Designing a helical minibinder against CadI

The site on the bacterial cadmium-induced protein CadI posed a problem of mixed chemistry. Nonpolar side chains from its strands and helices lay next to polar loops and charged, mostly acidic, residues. A binder had to cover the oily surface while accommodating the charges around it. Every structure and outcome here was computed, with binding predicted from a model of the interface and never measured.

The target sequence: MSRAQLALNVDDLDTAIAFYSKLFDTAPAKVKPGYANFAIADPPLKLVLIENPGNGGTLNHLGIEVDSSDQVHAEIARLTDEGMFTEEEIGTTCCFATQDKVWVTGPAGEKWEVYTVLADSETFGAGSPALDSSGSGGACCTS

The starting binder, a 78-residue design: SSSSSEEEALRLARQAMEVFRDMWEEADDEEDEFVAIDGYAAALSKIMSGASEEEVEEYLEEFRERFAERRKKKKKKS

This is the structural model for those sequences.
Amino acid sequence: MSRAQLALNVDDLDTAIAFYSKLFDTAPAKVKPGYANFAIADPPLKLVLIENPGNGGTLNHLGIEVDSSDQVHAEIARLTDEGMFTEEEIGTTCCFATQDKVWVTGPAGEKWEVYTVLADSETFGAGSPALDSSGSGGACCTS
Amino acid sequence: SSSSSEEEALRLARQAMEVFRDMWEEADDEEDEFVAIDGYAAALSKIMSGASEEEVEEYLEEFRERFAERRKKKKKKS
């Protein structure tokens, strides 16, 4: 069973947290400087809020969370068989989680990922070479 | 205008959420799921930018039509 991920840019994080807490009748599951997420069970949704003043209401990226690495590998195979270009990240530790994922760019330029969380990590992601903030479609904090 | 405007925004956002839920449950594959998520994101963006009820409802109707047409086209290929 897959779970949708929606990552939105917001102008003011505190205002957005208050709004979405009321909308979903739940508190955020994680809050960090400039970042928050909600884990909503019904509808099944991971809502990610990224503070980006001046760009509020725009899409940062999309995702589908799946249950296992087998499902991620199946998607890589399917997308490759359909001739789509994919970018794989296998066993990557990022934002306190180890993940398998594939990134795909949609026809309108939208970025989306199919991913699974393999483990929570006590560390952010030692060894990631460049943590450059220039790539909005490269957000790694999905869990 | 602030409290009443927030209540209207929440009401419209809940309306958009029900549309998203319907589309998510009707989705046949991950492409359908992404289309549903993208449409919900656009609706929330309009609501947060202060779009009128008429503007939001018109958007949601157009989005439902595009989603249904996309699914019909895919079913004919199977």

The binder's first helix lay across target Phe19, Leu23 and Pro43, and its second ran over target Leu6, Ile64 and Trp112. Each variant was made by editing the current lead, the best binder to that point, and was compared with it.

Variant 1. E6M/L10F/E30D/A41F altered both helices. Binder Glu6 and Glu30 had formed salt bridges with target Lys22 and Arg78, respectively; Leu10 had rested on target Phe19, Lys22 and Leu23, and Ala41 on target Leu6. Checked in silico, the variant looked like a downgrade, and the starting design stayed. The model could not place it reliably. The two new rings may have crowded the interface, but no single edit could be blamed.

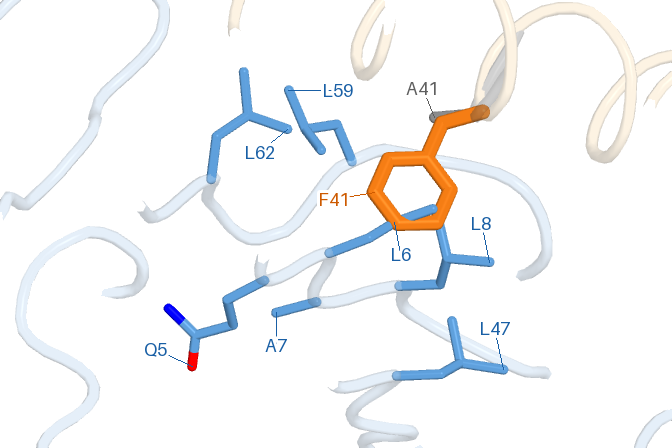
A41F, overlaid on the earlier pose near target Leu6, Leu8 and Leu59, with the old side chain gray, the new one orange and target residues blue. Throughout, dashed lines are the polar contacts of just the one model drawn; the text follows the consensus of the predictions, so the two can differ.

Variant 2. F34M/S45L changed the second helix, where binder Phe34 had lain against target Ile64 and Trp112, and Ser45 had hydrogen-bonded to the backbone of target Gly57. The pair was a large predicted gain for binding and became the current lead. Met34 kept the ring's partners, while Leu45 traded the hydrogen bond for packing against target Gly57 and Thr58. Binder Arg21, Trp24 and Ile37 also picked up contacts. A flexible methionine and a larger nonpolar group on the loop may have seated the binder better, though their contributions were not separated.

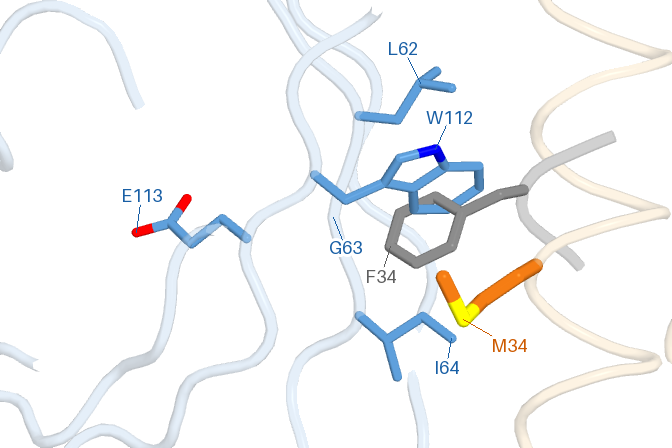
F34M beside target Leu62, Ile64 and Trp112.

Variant 3. M48I replaced a second-helix methionine that had touched target Phe19. With this edit, binding would probably be unaffected, so methionine stayed. Ile48 only grazed target Leu8, Tyr20 and Gly57, suggesting that the Phe19 contact from this position contributed little.

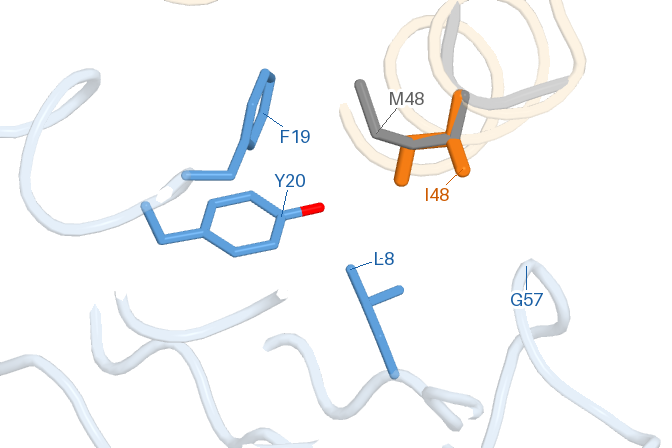
M48I near target Leu8, Phe19, Tyr20 and Gly57.

Variant 4. L10F/F20A/Y40E/L45Q changed four packing residues. Binder Leu10 had touched target Phe19, Lys22 and Leu23; Phe20, target Pro43; Tyr40, target Leu6; and Leu45, target Gly57 and Thr58. Carrying these edits, the binder was predicted to be severely impaired relative to the current lead. No dependable complex emerged. Removing two rings and making Leu45 polar probably stripped away too much nonpolar surface.

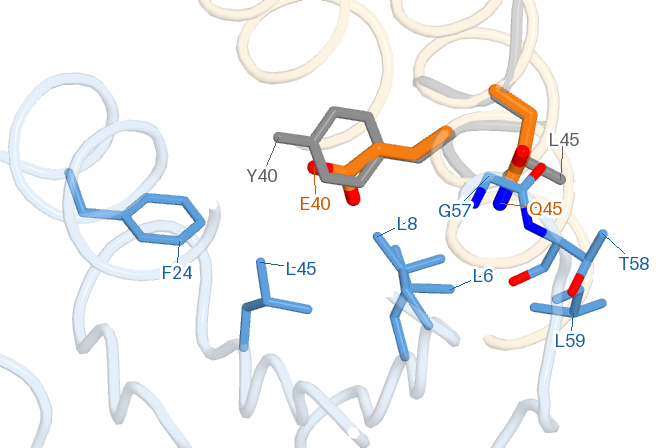
L45Q and Y40E, overlaid on the earlier pose near target Leu6, Gly57, Thr58 and Leu59.

Variant 5. I37T/A41E altered neighboring turns of the second helix. Binder Ile37 had contacted target Ala4, Leu62, Ile64 and Trp112, and Ala41 had faced target Leu6. The computed verdict was strongly unfavorable, and the binder's position became uncertain. A carboxylate pressed against leucine loses water without gaining a polar partner, which made Glu41 a plausible cause, though the threonine arrived with it.

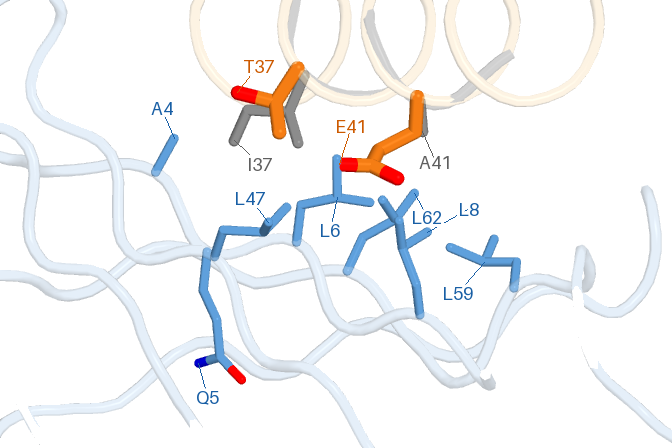
I37T and A41E, overlaid on the earlier pose near target Ala4, Leu6 and Leu62.

Variant 6. E30P/I37T paired the same substitution at binder Ile37, on the target's strands, with an edit to Glu30, which had sat against the like-charged target Glu75. In silico, this looked like a wash and was not kept. Pro30 still touched Glu75, and Thr37 retained target Ala4 and Trp112 but lost Leu62 and Ile64. Threonine could apparently be accommodated, strengthening the case against Glu41 in variant 5, although relief of repulsion at position 30 might have masked a cost.

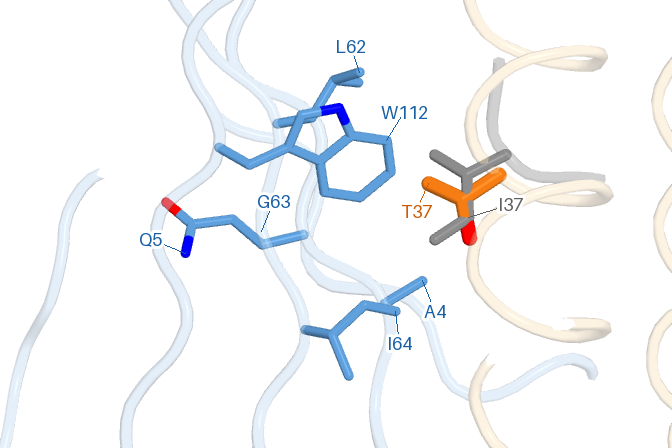
I37T among target Ala4, Leu62, Ile64 and Trp112.

Variant 7. E30I alone replaced the binder glutamate beside target Glu75. It was a predicted gain for binding and became the current lead. Ile30 packed against target Val66 as well as Glu75; target Ile64 gained contact with binder Trp24 and lost it with Ile37. The likely benefit was twofold: an acid left an acidic neighborhood, and a branched hydrocarbon reached a valine that proline had not.

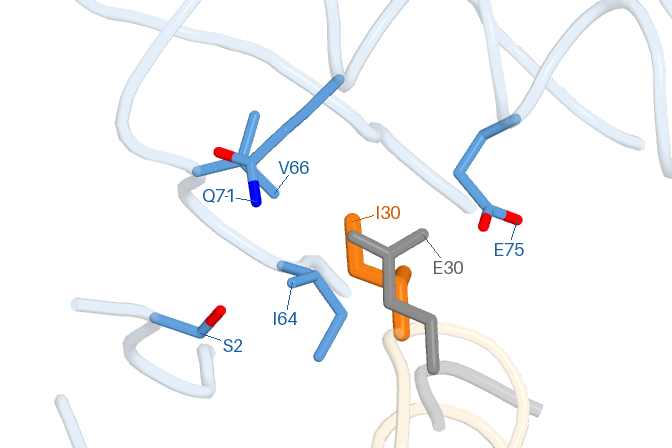
E30I near target Ile64, Val66 and Glu75.

Variant 8. E6Q/M48Y changed binder Glu6, the salt-bridge partner of target Lys22, and Met48, which had touched target Phe19. If both edits were made, binding would probably be much the same, and neither was adopted. Gln6 merely brushed Phe19, while Tyr48 hydrogen-bonded to target Asp11 and lay against target Gly56 and Gly57. The new bonds may have offset the lost salt bridge, or both may have been worth little in competition with water.

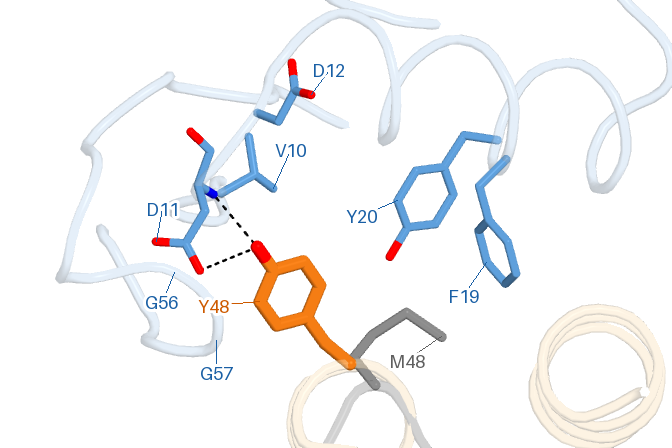
M48Y near target Asp11, Phe19, Gly56 and Gly57.

Variant 9. F20G removed the first-helix ring that had rested on target Pro43. Carrying this one edit, the binder was greatly impaired in predicted binding. Gly20 made no lasting contact, binder Trp24 lost target Ser2 and Ile64, and binder Glu33 lost its hydrogen bond to target Ser2. The ring therefore seemed to support the surrounding interface, although glycine's tendency to loosen a helix could also have contributed.

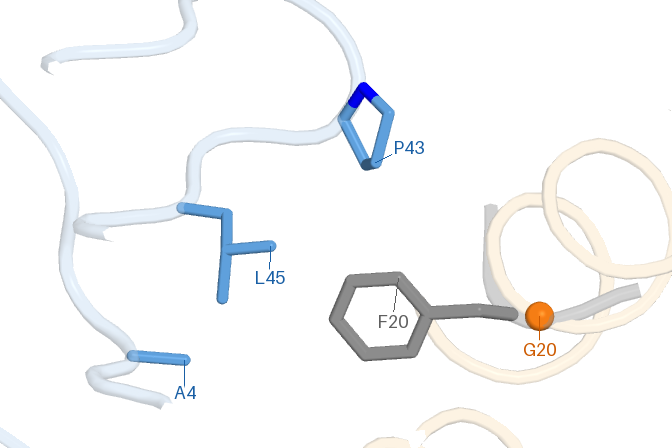
F20G beside target Ala4, Pro43 and Leu45.

Variant 10. E6S/R14F/I30E/A41L spanned both helices. Binder Glu6 had paired with target Lys22; Arg14 had hydrogen-bonded to that lysine's backbone and touched target Leu23; Ile30 had met target Val66 and Glu75; and Ala41, target Leu6. The modelled verdict was heavily unfavorable, with no trustworthy placement of the binder. Restoring Glu30 undid an earlier gain, and leucine may have been too bulky at position 41, but the shares of the damage were unknown.

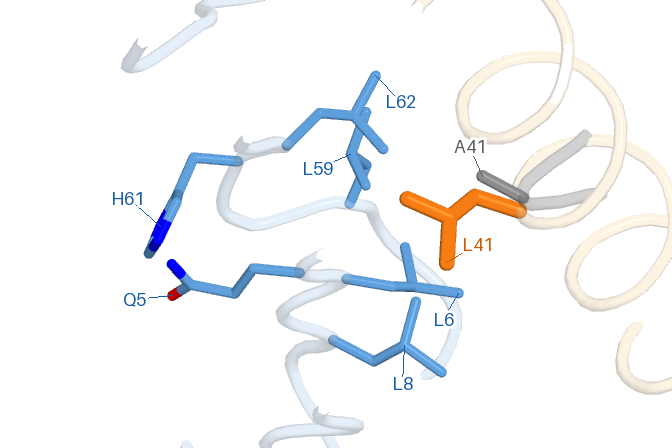
A41L, overlaid on the earlier pose near target Leu6, Leu8, Leu59 and Leu62.

Variant 11. A9K/I37T/D38Y/L44M mostly concerned the second helix. Binder Ala9 had touched target Phe19, and Ile37 target Ala4, Leu6 and Trp112. Binder Asp38 had lain on target Leu62 and Trp112, close to the acidic Glu110, while Leu44 scarcely reached target Leu6, Tyr20 and Leu47. Checked computationally, the set looked like an upgrade, and all four edits entered the current lead. Tyr38 packed against target Glu110 and Trp112, and Met44 settled onto target Leu6 and Tyr20. Lys9 kept Phe19, and Thr37 kept Ala4 and Trp112. Relief of charge repulsion and fuller packing were plausible explanations, but no edit was tested alone.

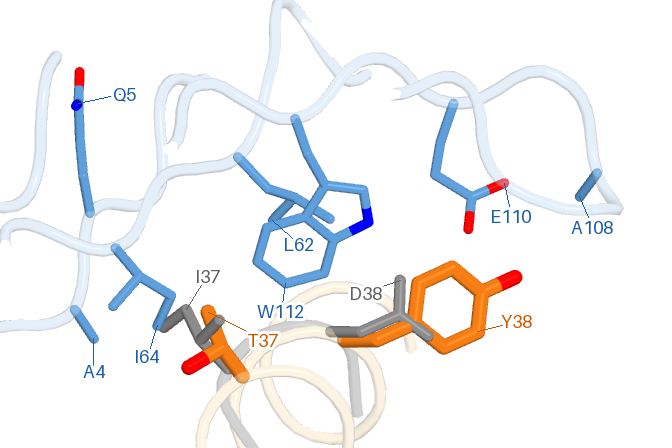
I37T and D38Y near target Ala4, Leu62, Glu110 and Trp112.

Variant 12. M17Q/A41F changed binder Met17, which had spanned target Phe24 and Pro43, and Ala41, opposite target Leu6. The pair was a large predicted loss for binding. Gln17 held only Phe24. Phe41 reached target Leu6, Leu8 and Leu59, but binder Leu45 lost target Thr58. The ring may have propped the helix away despite its added contacts, and a polar amide probably suited the nonpolar patch less well than methionine.

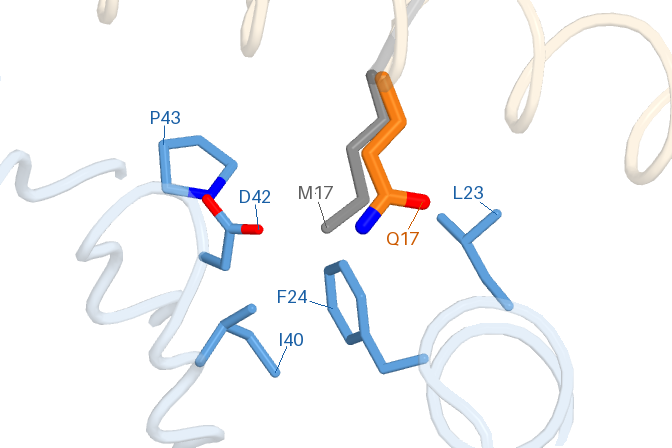
M17Q near target Leu23, Phe24 and Pro43.

Variant 13. E33Q neutralized the second-helix glutamate that had hydrogen-bonded to target Ser2. With this change, binding would be expected to hold steady, and the current lead stood. Gln33 preserved the bond, so the charge seemed dispensable. Binder Phe20 slipped off target Leu45 at no evident cost.

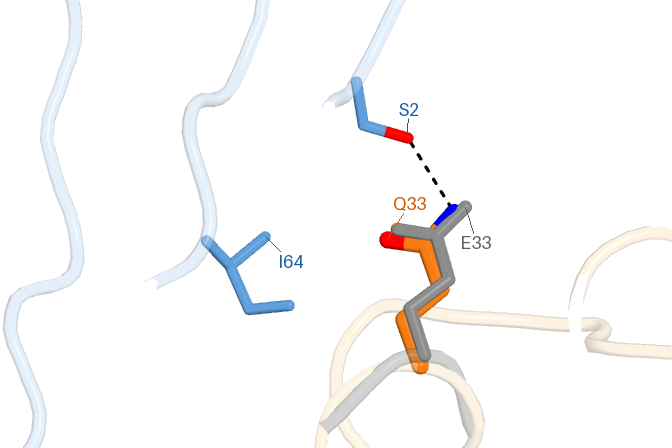
E33Q beside target Ser2 and Ile64.

Variant 14. S2P/E31A altered binder Ser2, a loop residue with no persistent target contact, and binder Glu31, near the like-charged target Glu82. Carrying both, the binder was essentially unchanged in predicted binding, and they were dropped. Neither new residue engaged the target, and binder Phe20 again lost target Leu45. This repulsion was perhaps weak enough, or screened enough by water, to matter little.

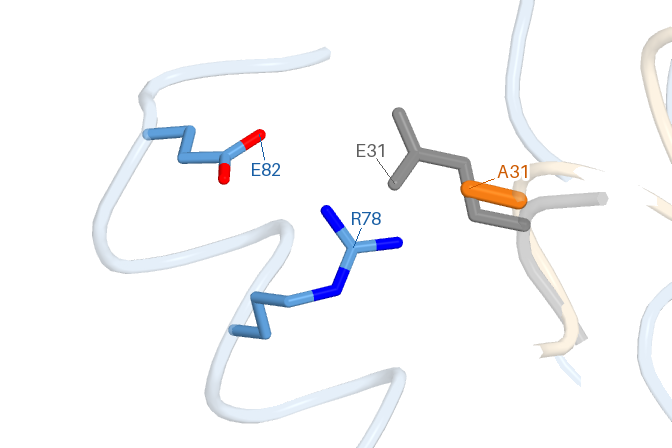
E31A near target Arg78 and Glu82.

Variant 15. I30Q/E31N/M34F/T37Q rewrote one end of the second helix. Binder Ile30 had touched target Ile64, Val66 and Glu75, and Glu31 had been near target Glu82. Met34 had contacted target Ile64 and Trp112, and Thr37 target Ala4 and Trp112. The predicted verdict was sharply unfavorable, and the model found no convincing arrangement. Giving up Ile30 and Met34, both from earlier gains, while putting amides against nonpolar surface may have spoiled the fit.

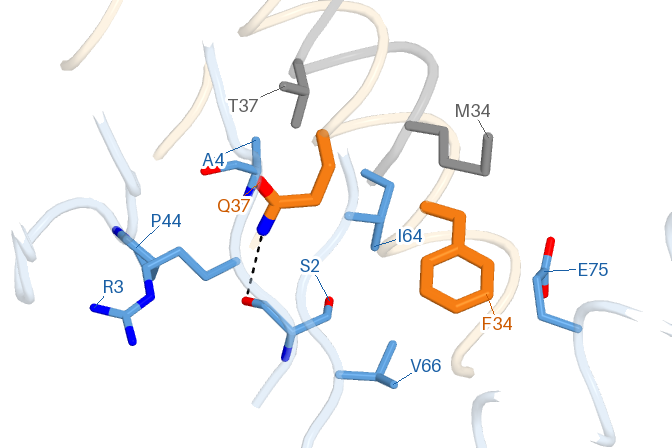
T37Q and M34F near target Ala4, Ile64 and Val66.

Variant 16. F20K/E31K/M34Y/M48E introduced three charged side chains and a ring. Binder Phe20 had nestled against target Ala4, Pro43 and Leu45; Glu31 had neighbored target Glu82; Met34 had touched target Ile64 and Trp112; and Met48, target Phe19. In silico, this looked like a major downgrade, with no well-defined binding mode. Lysine in the nonpolar seat of Phe20 was a likely liability, given variant 9, though the other edits could have added to it.

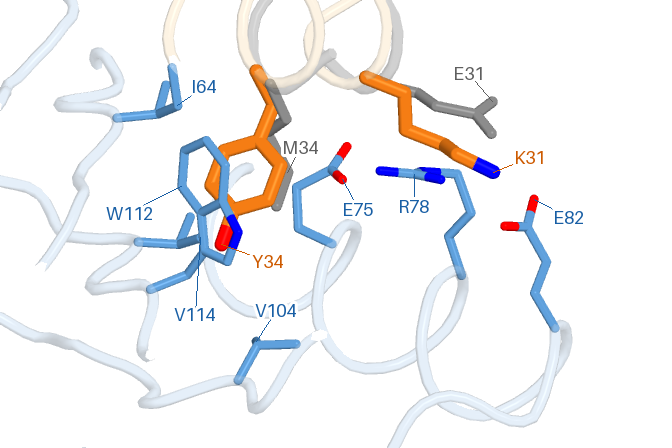
M34Y and E31K, overlaid on the earlier pose near target Ile64, Arg78, Glu82 and Trp112.

Variant 17. L10F/R14Y/R21Y/E33H placed aromatic rings at four positions. Binder Leu10 had covered target Phe19, Lys22 and Leu23, and Arg14 had skimmed the last two. Arg21 had touched target Pro43 and formed a salt bridge with target Asp42, while Glu33 had bonded to target Ser2. The set was a predicted loss for binding. Phe10 lost Phe19, Tyr14 rested on Leu23, and His33 gave up the hydrogen bond. Tyr21 hydrogen-bonded to Asp42 and packed along its loop, but binder Glu6 lost target Phe19 and Lys22. The rings may have displaced the first helix, and the new packing apparently did not repay the lost salt bridges.

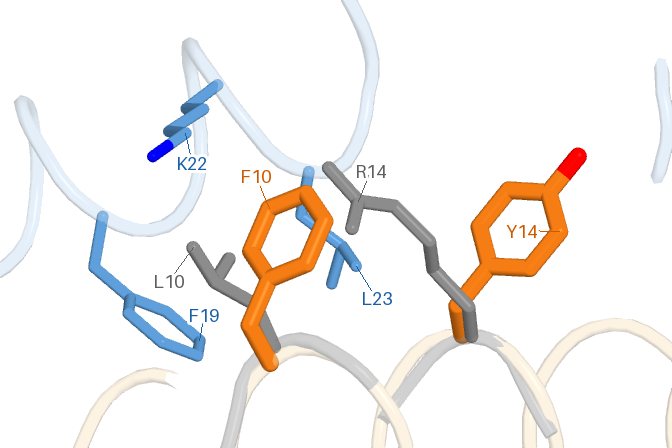
L10F and R14Y against target Phe19, Lys22 and Leu23.

Variant 18. F20M/M44K changed binder Phe20, which had contacted target Ala4, Pro43 and Leu45, and Met44, which had contacted target Leu6 and Tyr20. If both edits were made, binding would probably be badly compromised. The model could no longer position the binder with confidence. Methionine may have been a poor substitute for the flat ring, and lysine would have brought a charge onto nonpolar surface; either could have been responsible.

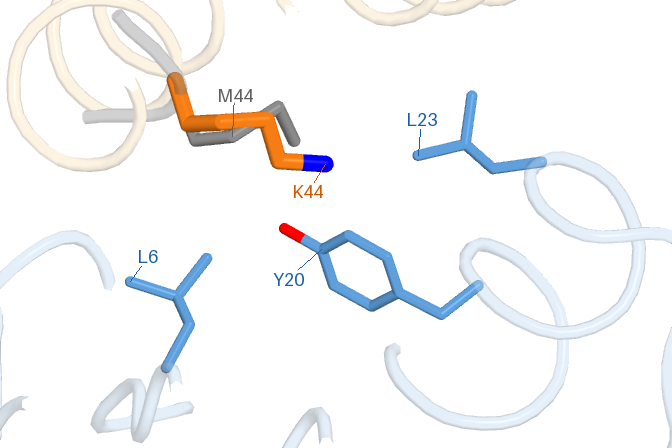
M44K near target Leu6, Tyr20 and Leu23.

The best design overall was variant 11, carrying A9K/E30I/F34M/I37T/D38Y/L44M/S45L. Its interface was modelled with confidence, and its predicted binding was far better than that of the start.

The final sequence: SSSSSEEEKLRLARQAMEVFRDMWEEADDIEDEMVATYGYAAAMLKIMSGASEEEVEEYLEEFRERFAERRKKKKKKS

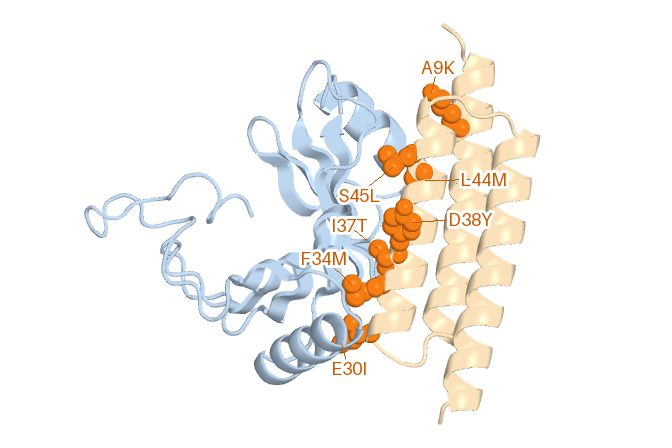
The whole final complex, with the target pale blue, the binder pale orange and side chains that differ from the start as orange spheres.

For this target, the predictions favored broad nonpolar coverage by both binder helices. On the first, Phe20 had the clearest support, as an aromatic ring against target Ala4, Pro43 and Leu45. Leu10 and Met17 supplied further packing, as did Trp24, which was never varied, while Arg21 paired with target Asp42. On the second, the predictions favored a branched hydrophobe at position 30, by target Val66 and Glu75. Flexible methionines at 34 and 44, tyrosine at 38 against target Trp112 and leucine at 45 also belonged to predicted gains, though only in combinations. Threonine was tolerated at 37, and positions 31, 33 and 48 each accepted some substitution without benefit.

The predictions argued against removing the Phe20 ring, placing an acid beside target Glu75, and putting charges onto the surface around target Leu6. Every variant that enlarged Ala41 or put phenylalanine at position 10 also fared worse in the model, always alongside other edits, so alanine and leucine remained the safer choices there.